Rof is a small protein from Escherichia coli. The site addressed here by an antibody Fv comprised several of its β-strands and a short connecting loop. All structures and binding outcomes described below came from computational prediction, and none was measured experimentally.

The target sequence was: MNDTYQPINCDDYDNLELACQHHLMLTLELKDGEKLQAKASDLVSRKNVEYLVVEAAGETRELRLDKITSFSHPEIGTVVVSES

The starting design was: VH: QVQLQESGPGLVKPSETLSLTCTVSGFSDSRYGIHWVRQAPGKGLEWLGVISSSRRTEYNTPFTSRLTISVDTSKNQFSLKLSSVTAADTAVYYCARADKGILSHWGQGTLVTVSS VL: EIVLTQSPDFQSVTPKEKVTITCRASQSVLEFLHWYQQKPDQSPKLLIKHASELVSGIPSRFSGSGSGTDFTLTINSLEAEDAATYYCQQIFGEPLTFGQGTKLEIK

The predicted pose of the binder on its target:
Amino acid sequence: MNDTYQPINCDDYDNLELACQHHLMLTLELKDGEKLQAKASDLVSRKNVEYLVVEAAGETRELRLDKITSFSHPEIGTVVVSES
Amino acid sequence: QVQLQESGPGLVKPSETLSLTCTVSGFSDSRYGIHWVRQAPGKGLEWLGVISSSRRTEYNTPFTSRLTISVDTSKNQFSLKLSSVTAADTAVYYCARADKGILSHWGQGTLVTVSS
Amino acid sequence: EIVLTQSPDFQSVTPKEKVTITCRASQSVLEFLHWYQQKPDQSPKLLIKHASELVSGIPSRFSGSGSGTDFTLTINSLEAEDAATYYCQQIFGEPLTFGQGTKLEIK
């Protein structure tokens, strides 16, 4: 099974942390092609896998960081997520 | 499957507080947010606000001083309180649940009339 | 606040006709625009999500198109049961907003 978590680039992580600190509404694209508009809430780790916690229309979701293709916000620009 | 049911008094006097309950059933995960939307007779849909399962709320700007949305997680019951009502608050009130960020499940709505 | 303006407000249509309803956003909402149908005395029903994705169980005569600021809902070969009010809605930004509605009547 090749679904092993790959940590993301630390600068990309820092941008997500900034987004969570300021509760930014992000435009996200996931590796499966899903696009969503969601407010960044937190970064959490479970079993050594890191997740972005977001709220999309009040629905709480946890997005594996290595499954995010890109995220964008006017304050950040567009970040294409890369491996560390 | 997910079902939502609004309940509360159909008649409220001006200056009093409108109080409604939304009971949600048919799901095993409490991570869903509940939205409130209203519709004045003959008018369009107006988003009022949302509460997440973490009790974080967002309110539409005109309602920030009068609206409280809350939840009793032990009962999966969501509440809306709108204070200082006037005839302009007469509407059908809906609760709705998001599915993947989209309001796909709606209650039947309950009419609240504000009248002396 | 993102304003959604629908056109027309009202349209009287004959069965079997093609009907087009437009929704214009005051700023780009990308593809985060959804369409609802509301029949008299009923709650809104989701028809189209993400501008063009038909919801499961909705008849194929309904379709949606557009992105950014200009969106269209199309009903091919209208049926009598399609008499309803149609709303667009955006979830790009808060507050969530709806268009003012388009009422379709048969005849």
């Amino acid at each position: 099974m090749n679904d092993t978590y790959q940590p993301i680039n630390c600068d990309d992580y820092d941008n997500l942390e900034l987004a969570c600190q300021h509760h930014l509404m992000l435009t996200l694209e996931l590796k499966d092609g899903e696009k969503l508009q969601a407010k960044a809430s937190d970064l959490v780790s479970r079993k050594n896998v890191e997740y972005l916690v977001v709220e999309a229309a009040g629905e709480t979701r946890e997005l594996r960081l290595d499954k995010i293709t890109s995220f964008s916000h006017p304050e950040i620009g567009t970040v294409v997520v890369s491996e560390s | 499957q997910v079902q939502l049911q609004e309940s509360g008094p159909g008649l409220v006097k001006p200056s009093e507080t409108l109080s409604l309950t939304c009971t949600v059933s048919g799901f095993s995960d409490s991570r869903y947010g509940i939205h409130w939307v209203r519709q004045a007779p003959g008018k369009g849909l107006e988003w009022l606000g949302v509460i997440s399962s973490s009790r974080r709320t967002e309110y539409n700007t005109p309602f920030t001083s009068r609206l409280t949305i809350s939840v009793d997680t032990s009962k999966n019951q969501f509440s809306l309180k709108l204070s200082s009502v006037t005839a302009a608050d007469t509407a059908v009130y809906y609760c709705a649940r998001a599915d993947k960020g989209i309001l796909s499940h709606w209650g039947q709505g309950t009419l609240v009339t504000v009248s002396s | 606040e993102i304003v959604l303006t629908q056109s027309p407000d009202f349209q009287s249509v004959t069965p079997k006709e093609k009907v087009t309803i437009t929704c214009r956003a005051s700023q780009s909402v990308l593809e985060f625009l959804h369409w609802y149908q509301q029949k008299p005395d009923q709650s809104p029903k989701l028809l189209i999500k993400h501008a063009s994705e038909l919801v499961s169980g909705i008849p194929s005569r309904f379709s949606g198109s557009g992105s950014g600021t200009d969106f269209t809902l199309t009903i091919n070969s209208l049926e009598a049961e399609d008499a309803a009010t149609y709303y667009c809605q955006q979830i790009f930004g808060e507050p969530l907003t709806f268009g003012q509605g388009t009422k379709l009547e048969i005849k």

Antibody residues are marked HC (heavy chain) or LC (light chain) and numbered sequentially along each chain; unmarked residues belong to Rof. Initially, the heavy chain gripped the A57–G58 loop and its flanks, while the light chain lay over T27 and the strand from K35 to K39.

The first variant combined HC Y32V, HC K100N and LC F92S. HC Y32 had rested against E59, to which the HC K100 backbone was hydrogen bonded, and LC F92 had held Q37 through packing and a backbone hydrogen bond. The modelled interaction became much weaker, and no reliable pose emerged. Replacing aromatic rings with small side chains may have removed too much contact surface.

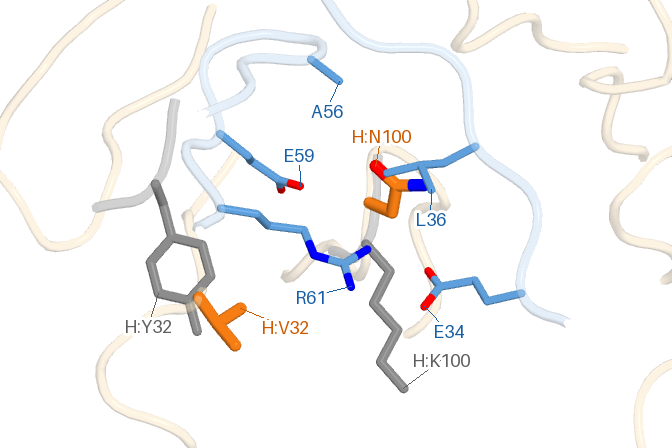
HC K100N and HC Y32V near Rof E34, E59 and R61, with old side chains gray, new ones orange and target residues blue. In every panel, a dashed line is a polar contact in that particular model; the description keeps to bonds found in a majority of the models.

The second variant, also made from the starting design, carried HC I34V, LC L30Y and LC E94L. HC I34 had made no lasting contact, LC L30 had grazed T27, and LC E94 had lain against M25 while forming a salt bridge with K39. A large weakening was predicted, with the antibody's placement uncertain. Leucine cannot pair with lysine's charge, which offered one possible explanation.

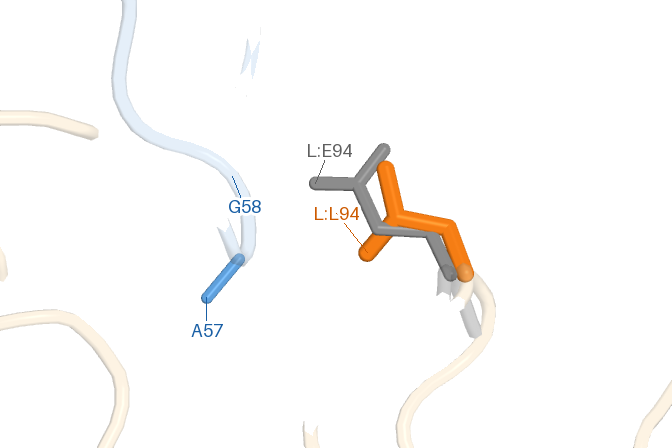
LC E94L near Rof A57 and G58, with the old binder superimposed on the new pose.

Next came HC H35Y, HC A98R and LC E31W. HC H35 and HC A98 had both pressed against A57, the histidine also hydrogen bonding to its backbone, while LC E31 had formed a salt bridge with K35. The modelled interaction weakened sharply. New contacts could not be trusted, but larger side chains plausibly crowded the space that received the loop.

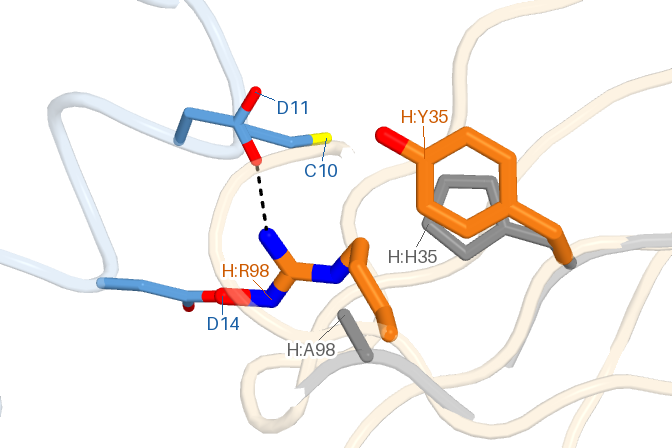
HC A98R and HC H35Y near Rof C10, D11 and D14, with the old binder overlaid on the new pose.

HC S52A and HC R56N both altered partners of E55. The serine had hydrogen bonded to it, and the arginine had formed a salt bridge despite lying near the positive K39. This pair gave a far weaker modelled interaction and no dependable pose. A glutamate at an interface generally needs polar partners to replace water, and E55 may have been left short of them.

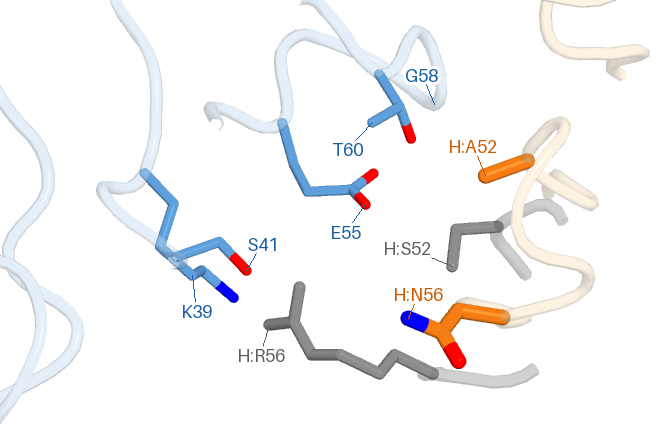
HC S52A and HC R56N beside Rof K39, E55 and G58.

The fifth variant paired LC V55L, at a position without steady contact, with LC F92Y, at the ring covering Q37. Predicted strength was essentially unchanged, so the starting design was retained. Tyrosine preserved the packing and backbone hydrogen bond to Q37, suggesting that its hydroxyl added little. Elsewhere, gains such as a hydrogen bond from LC H50 to the K35 backbone may have offset losses such as the salt bridge between HC E58 and K39.

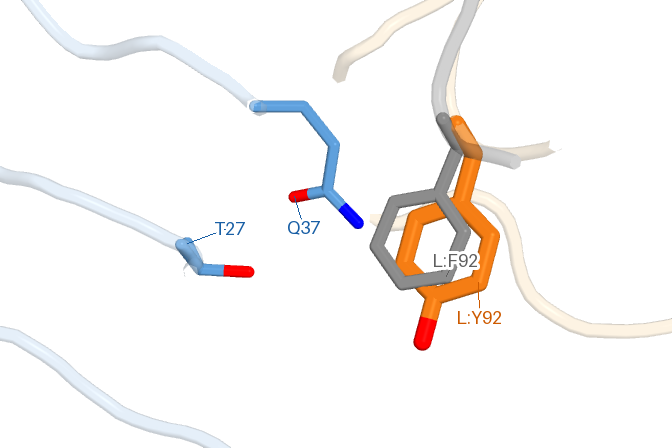
LC F92Y beside Rof T27 and Q37.

HC R31K, HC G101L and LC I91N followed. HC R31 had bonded backbone to backbone with T60, the HC G101 backbone had hydrogen bonded to E59, and LC I91 had brushed Q37. The modelled interaction was much weaker, with no settled arrangement. Leucine may not have fitted where glycine allowed a close approach, although its effect was not isolated.

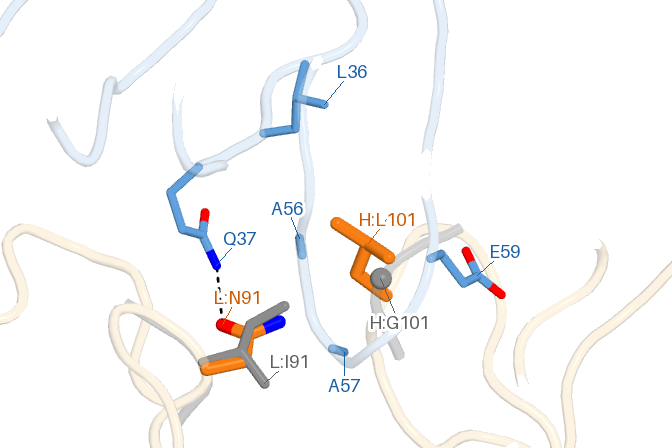
HC G101L and LC I91N among Rof Q37, A56, A57 and E59.

The seventh variant introduced HC S54R, HC K100H and LC F32L. HC S54 had only skimmed E55 and HC K100 had bonded to E59 through its backbone, whereas LC F32 had spread across T27, K35, L36 and Q37. Computed strength fell steeply, and the pose became unreliable. One plausible cause was that leucine could not cover the strands as a broad, flat ring did.

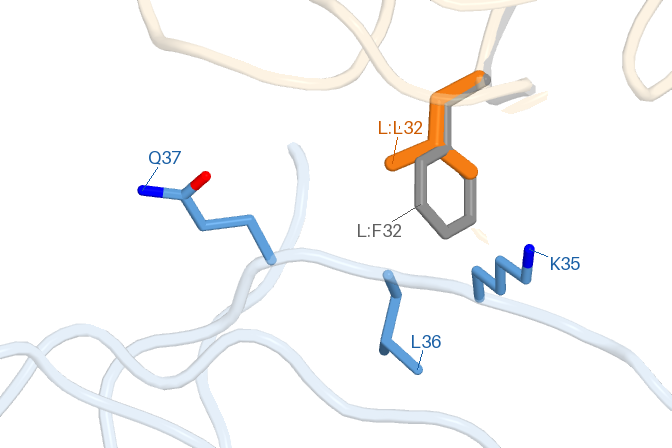
LC F32L near Rof K35, L36 and Q37, with the old binder superimposed on the new pose.

HC R56N, LC E31W and LC F92N then replaced, respectively, the salt-bridge partners of E55 and K35 and the ring lying on Q37. The modelled interaction was greatly weakened, and no convincing complex was obtained. Simultaneous loss of charge pairing and packing probably mattered, but the contributions could not be separated.

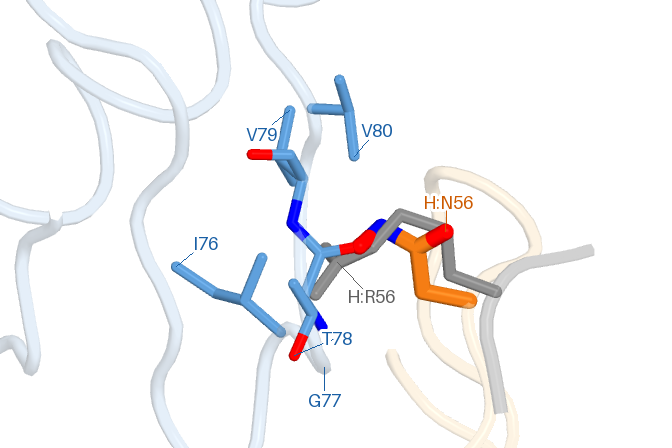
HC R56N near Rof I76 to V80, with the old binder overlaid on the new pose.

The ninth variant comprised HC G33L, HC H35Y and LC F92W. HC G33 had shared a backbone hydrogen bond with G58, HC H35 had held A57, and LC F92 had covered Q37. The prediction was a much weaker interaction of uncertain geometry. Every substitution added bulk, so crowding was a reasonable inference. The starting sequence remained the best design so far.

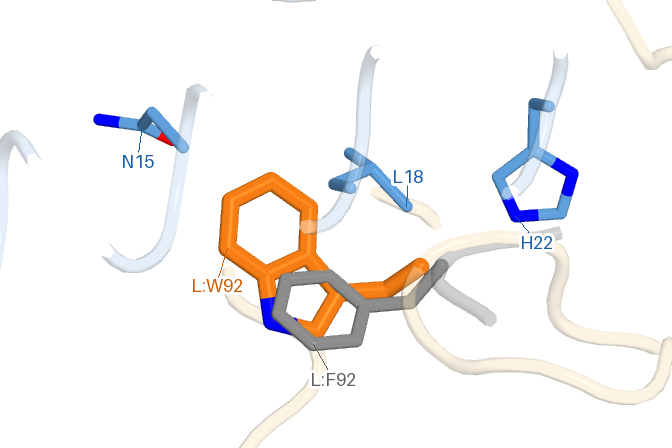
LC F92W near Rof N15, L18 and H22, with the old binder superimposed on the new pose.

In the tenth variant, HC S53A accompanied LC F92Y. The serine had made only glancing contact with T60, and the phenylalanine had lain on Q37. The modelled interaction became much stronger, and both substitutions were carried forward. HC A53 formed a backbone-to-backbone hydrogen bond with G58, HC S52 settled against E55, and LC Y92 maintained the Q37 contacts. LC H50 again reached the K35 backbone, although HC E58 lost K39 and HC G101 lost its bond to E59. Since LC F92Y had brought no gain alongside LC V55L, alanine may have let the heavy chain sit more snugly against the loop, but it was never tested alone.

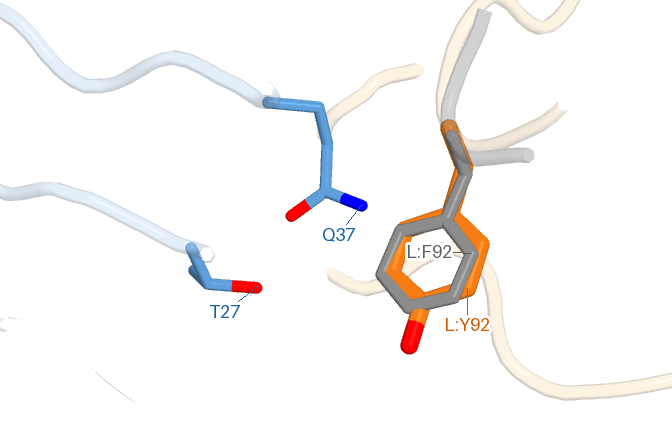
LC F92Y shown with Rof T27 and Q37.

To this design were added HC I34W, HC D99E and LC L30D. HC I34 had lacked steady contact, HC D99 had sat near the similarly charged E59, and LC L30 had leaned on T27. The modelled interaction stayed about the same, and the substitutions were not kept. HC W34 made no lasting contact, while HC E99 and LC D30 only grazed E59 and T27, respectively. Salt bridges to K39 returned as bonds to K35 disappeared, perhaps an even exchange.

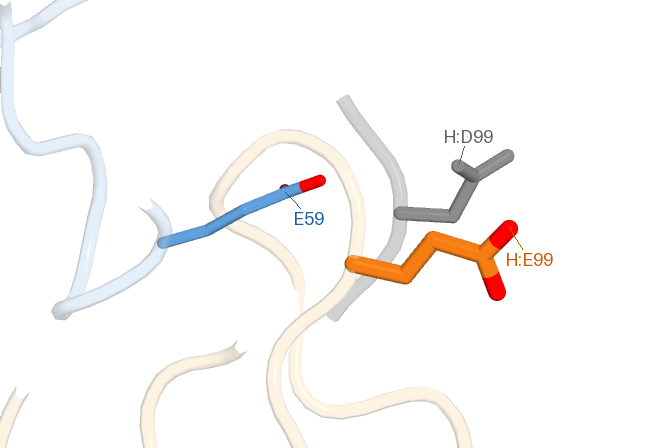
HC D99E beside Rof E59.

The twelfth variant combined HC R56I, HC G101L and LC Y92F. HC R56 had paired with E55, HC G101 had lightly touched A56, A57 and E59, and LC Y92 had covered Q37. A far weaker interaction was computed, without a trustworthy pose. Because phenylalanine had already been accommodated at LC position 92, the lost charge or the bulk replacing glycine seemed the likelier cause.

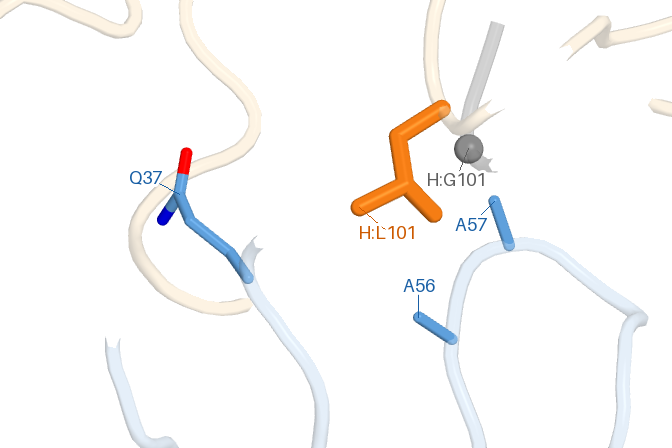
HC G101L near Rof Q37, A56 and A57.

HC R31N, HC Y32K and LC Y92D were examined next. The original residues had supplied a backbone hydrogen bond to T60 and rings against E59 and Q37. The modelled interaction weakened greatly, leaving the new contacts unresolved. As in the first variant, both rings were removed together, suggesting that at least one provided important packing.

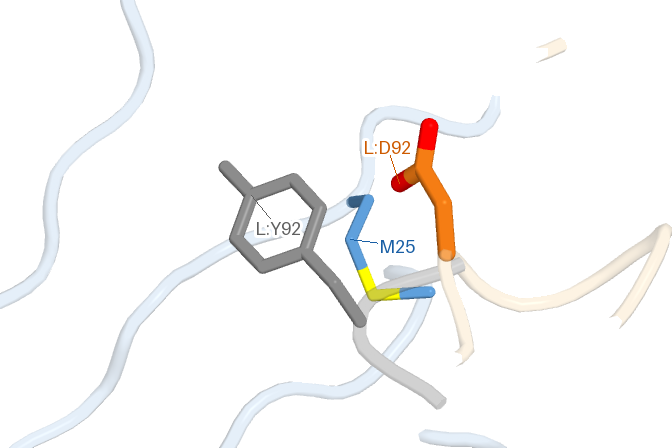
LC Y92D near Rof M25, with the old binder overlaid on the new pose.

The fourteenth variant, still built on the tenth, carried HC D99E, LC G93E and LC L96F. HC D99 had lain near the negative E59, and neither light-chain residue had consistently touched Rof. The modelled interaction grew stronger, making this the best design so far. LC F96 now reached A57, HC E99 scarcely met E59, and LC E93 made no steady contact. The ring may have filled space beside the loop, and reduced repulsion may have helped, although HC D99E had earlier appeared in a neutral variant.

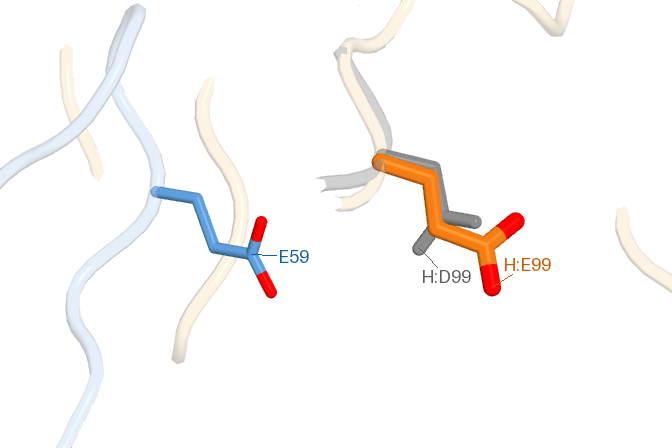
HC D99E shown with Rof E59.

That design then received HC Y32H and the reversions HC E99D and LC Y92F. HC Y32 had rested on E59, HC E99 had brushed it, and LC Y92 had held Q37. The modelled interaction became slightly stronger, and the substitutions were retained. HC H32 kept the packing on E59 and added a hydrogen bond, HC D99 again lay near that like charge, and LC F92 preserved the Q37 contacts. Histidine's combination of a ring and a hydrogen-bond donor may have suited E59, but the small gain could not be assigned to one substitution.

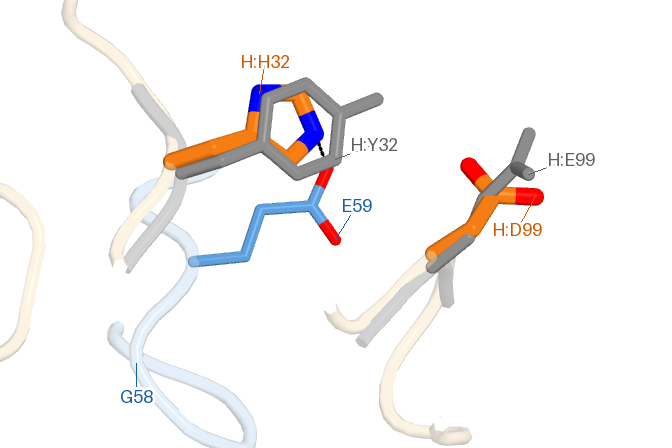
HC Y32H and HC E99D beside Rof G58 and E59.

This variant was the best overall, with a confidently modelled interface and a predicted interaction far stronger than at the start. Its net substitutions were HC Y32H, HC S53A, LC G93E and LC L96F.

Its sequence was: VH: QVQLQESGPGLVKPSETLSLTCTVSGFSDSRHGIHWVRQAPGKGLEWLGVISASRRTEYNTPFTSRLTISVDTSKNQFSLKLSSVTAADTAVYYCARADKGILSHWGQGTLVTVSS VL: EIVLTQSPDFQSVTPKEKVTITCRASQSVLEFLHWYQQKPDQSPKLLIKHASELVSGIPSRFSGSGSGTDFTLTINSLEAEDAATYYCQQIFEEPFTFGQGTKLEIK

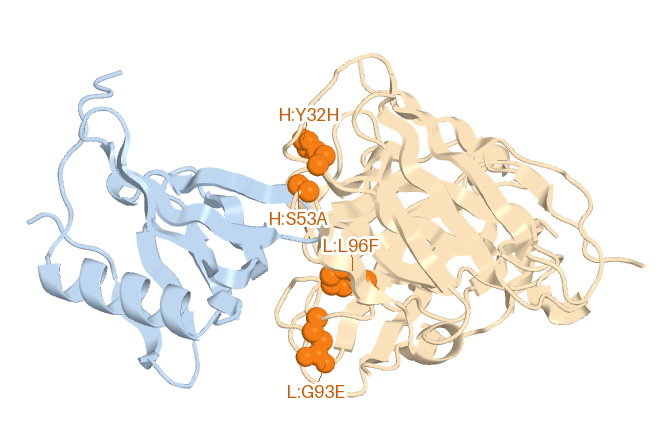
The whole final complex, with Rof pale blue, the antibody pale orange and side chains differing from the start as orange spheres.

Taken together, the predictions favored a close fit around the A57–G58 loop: small residues at HC 33 and HC 53 bonding to the G58 backbone, with HC H35, HC A98 and a ring at LC 96 enclosing A57. They favored polar partners for the nearby glutamates, namely HC S52 and HC R56 for E55, a hydrogen-bonding ring at HC 32 for E59, and HC R31 for E62. Across the strands, the preferred designs kept LC F32, phenylalanine or tyrosine at LC 92 against Q37, and LC E31 opposite K35, while either acidic residue was tolerated at HC 99. Although drawn from combined substitutions, the predictions argued against added bulk at HC 33, HC 35, HC 98 or HC 101, against removing the partners of E55, and against exchanging the interface rings for non-aromatic side chains.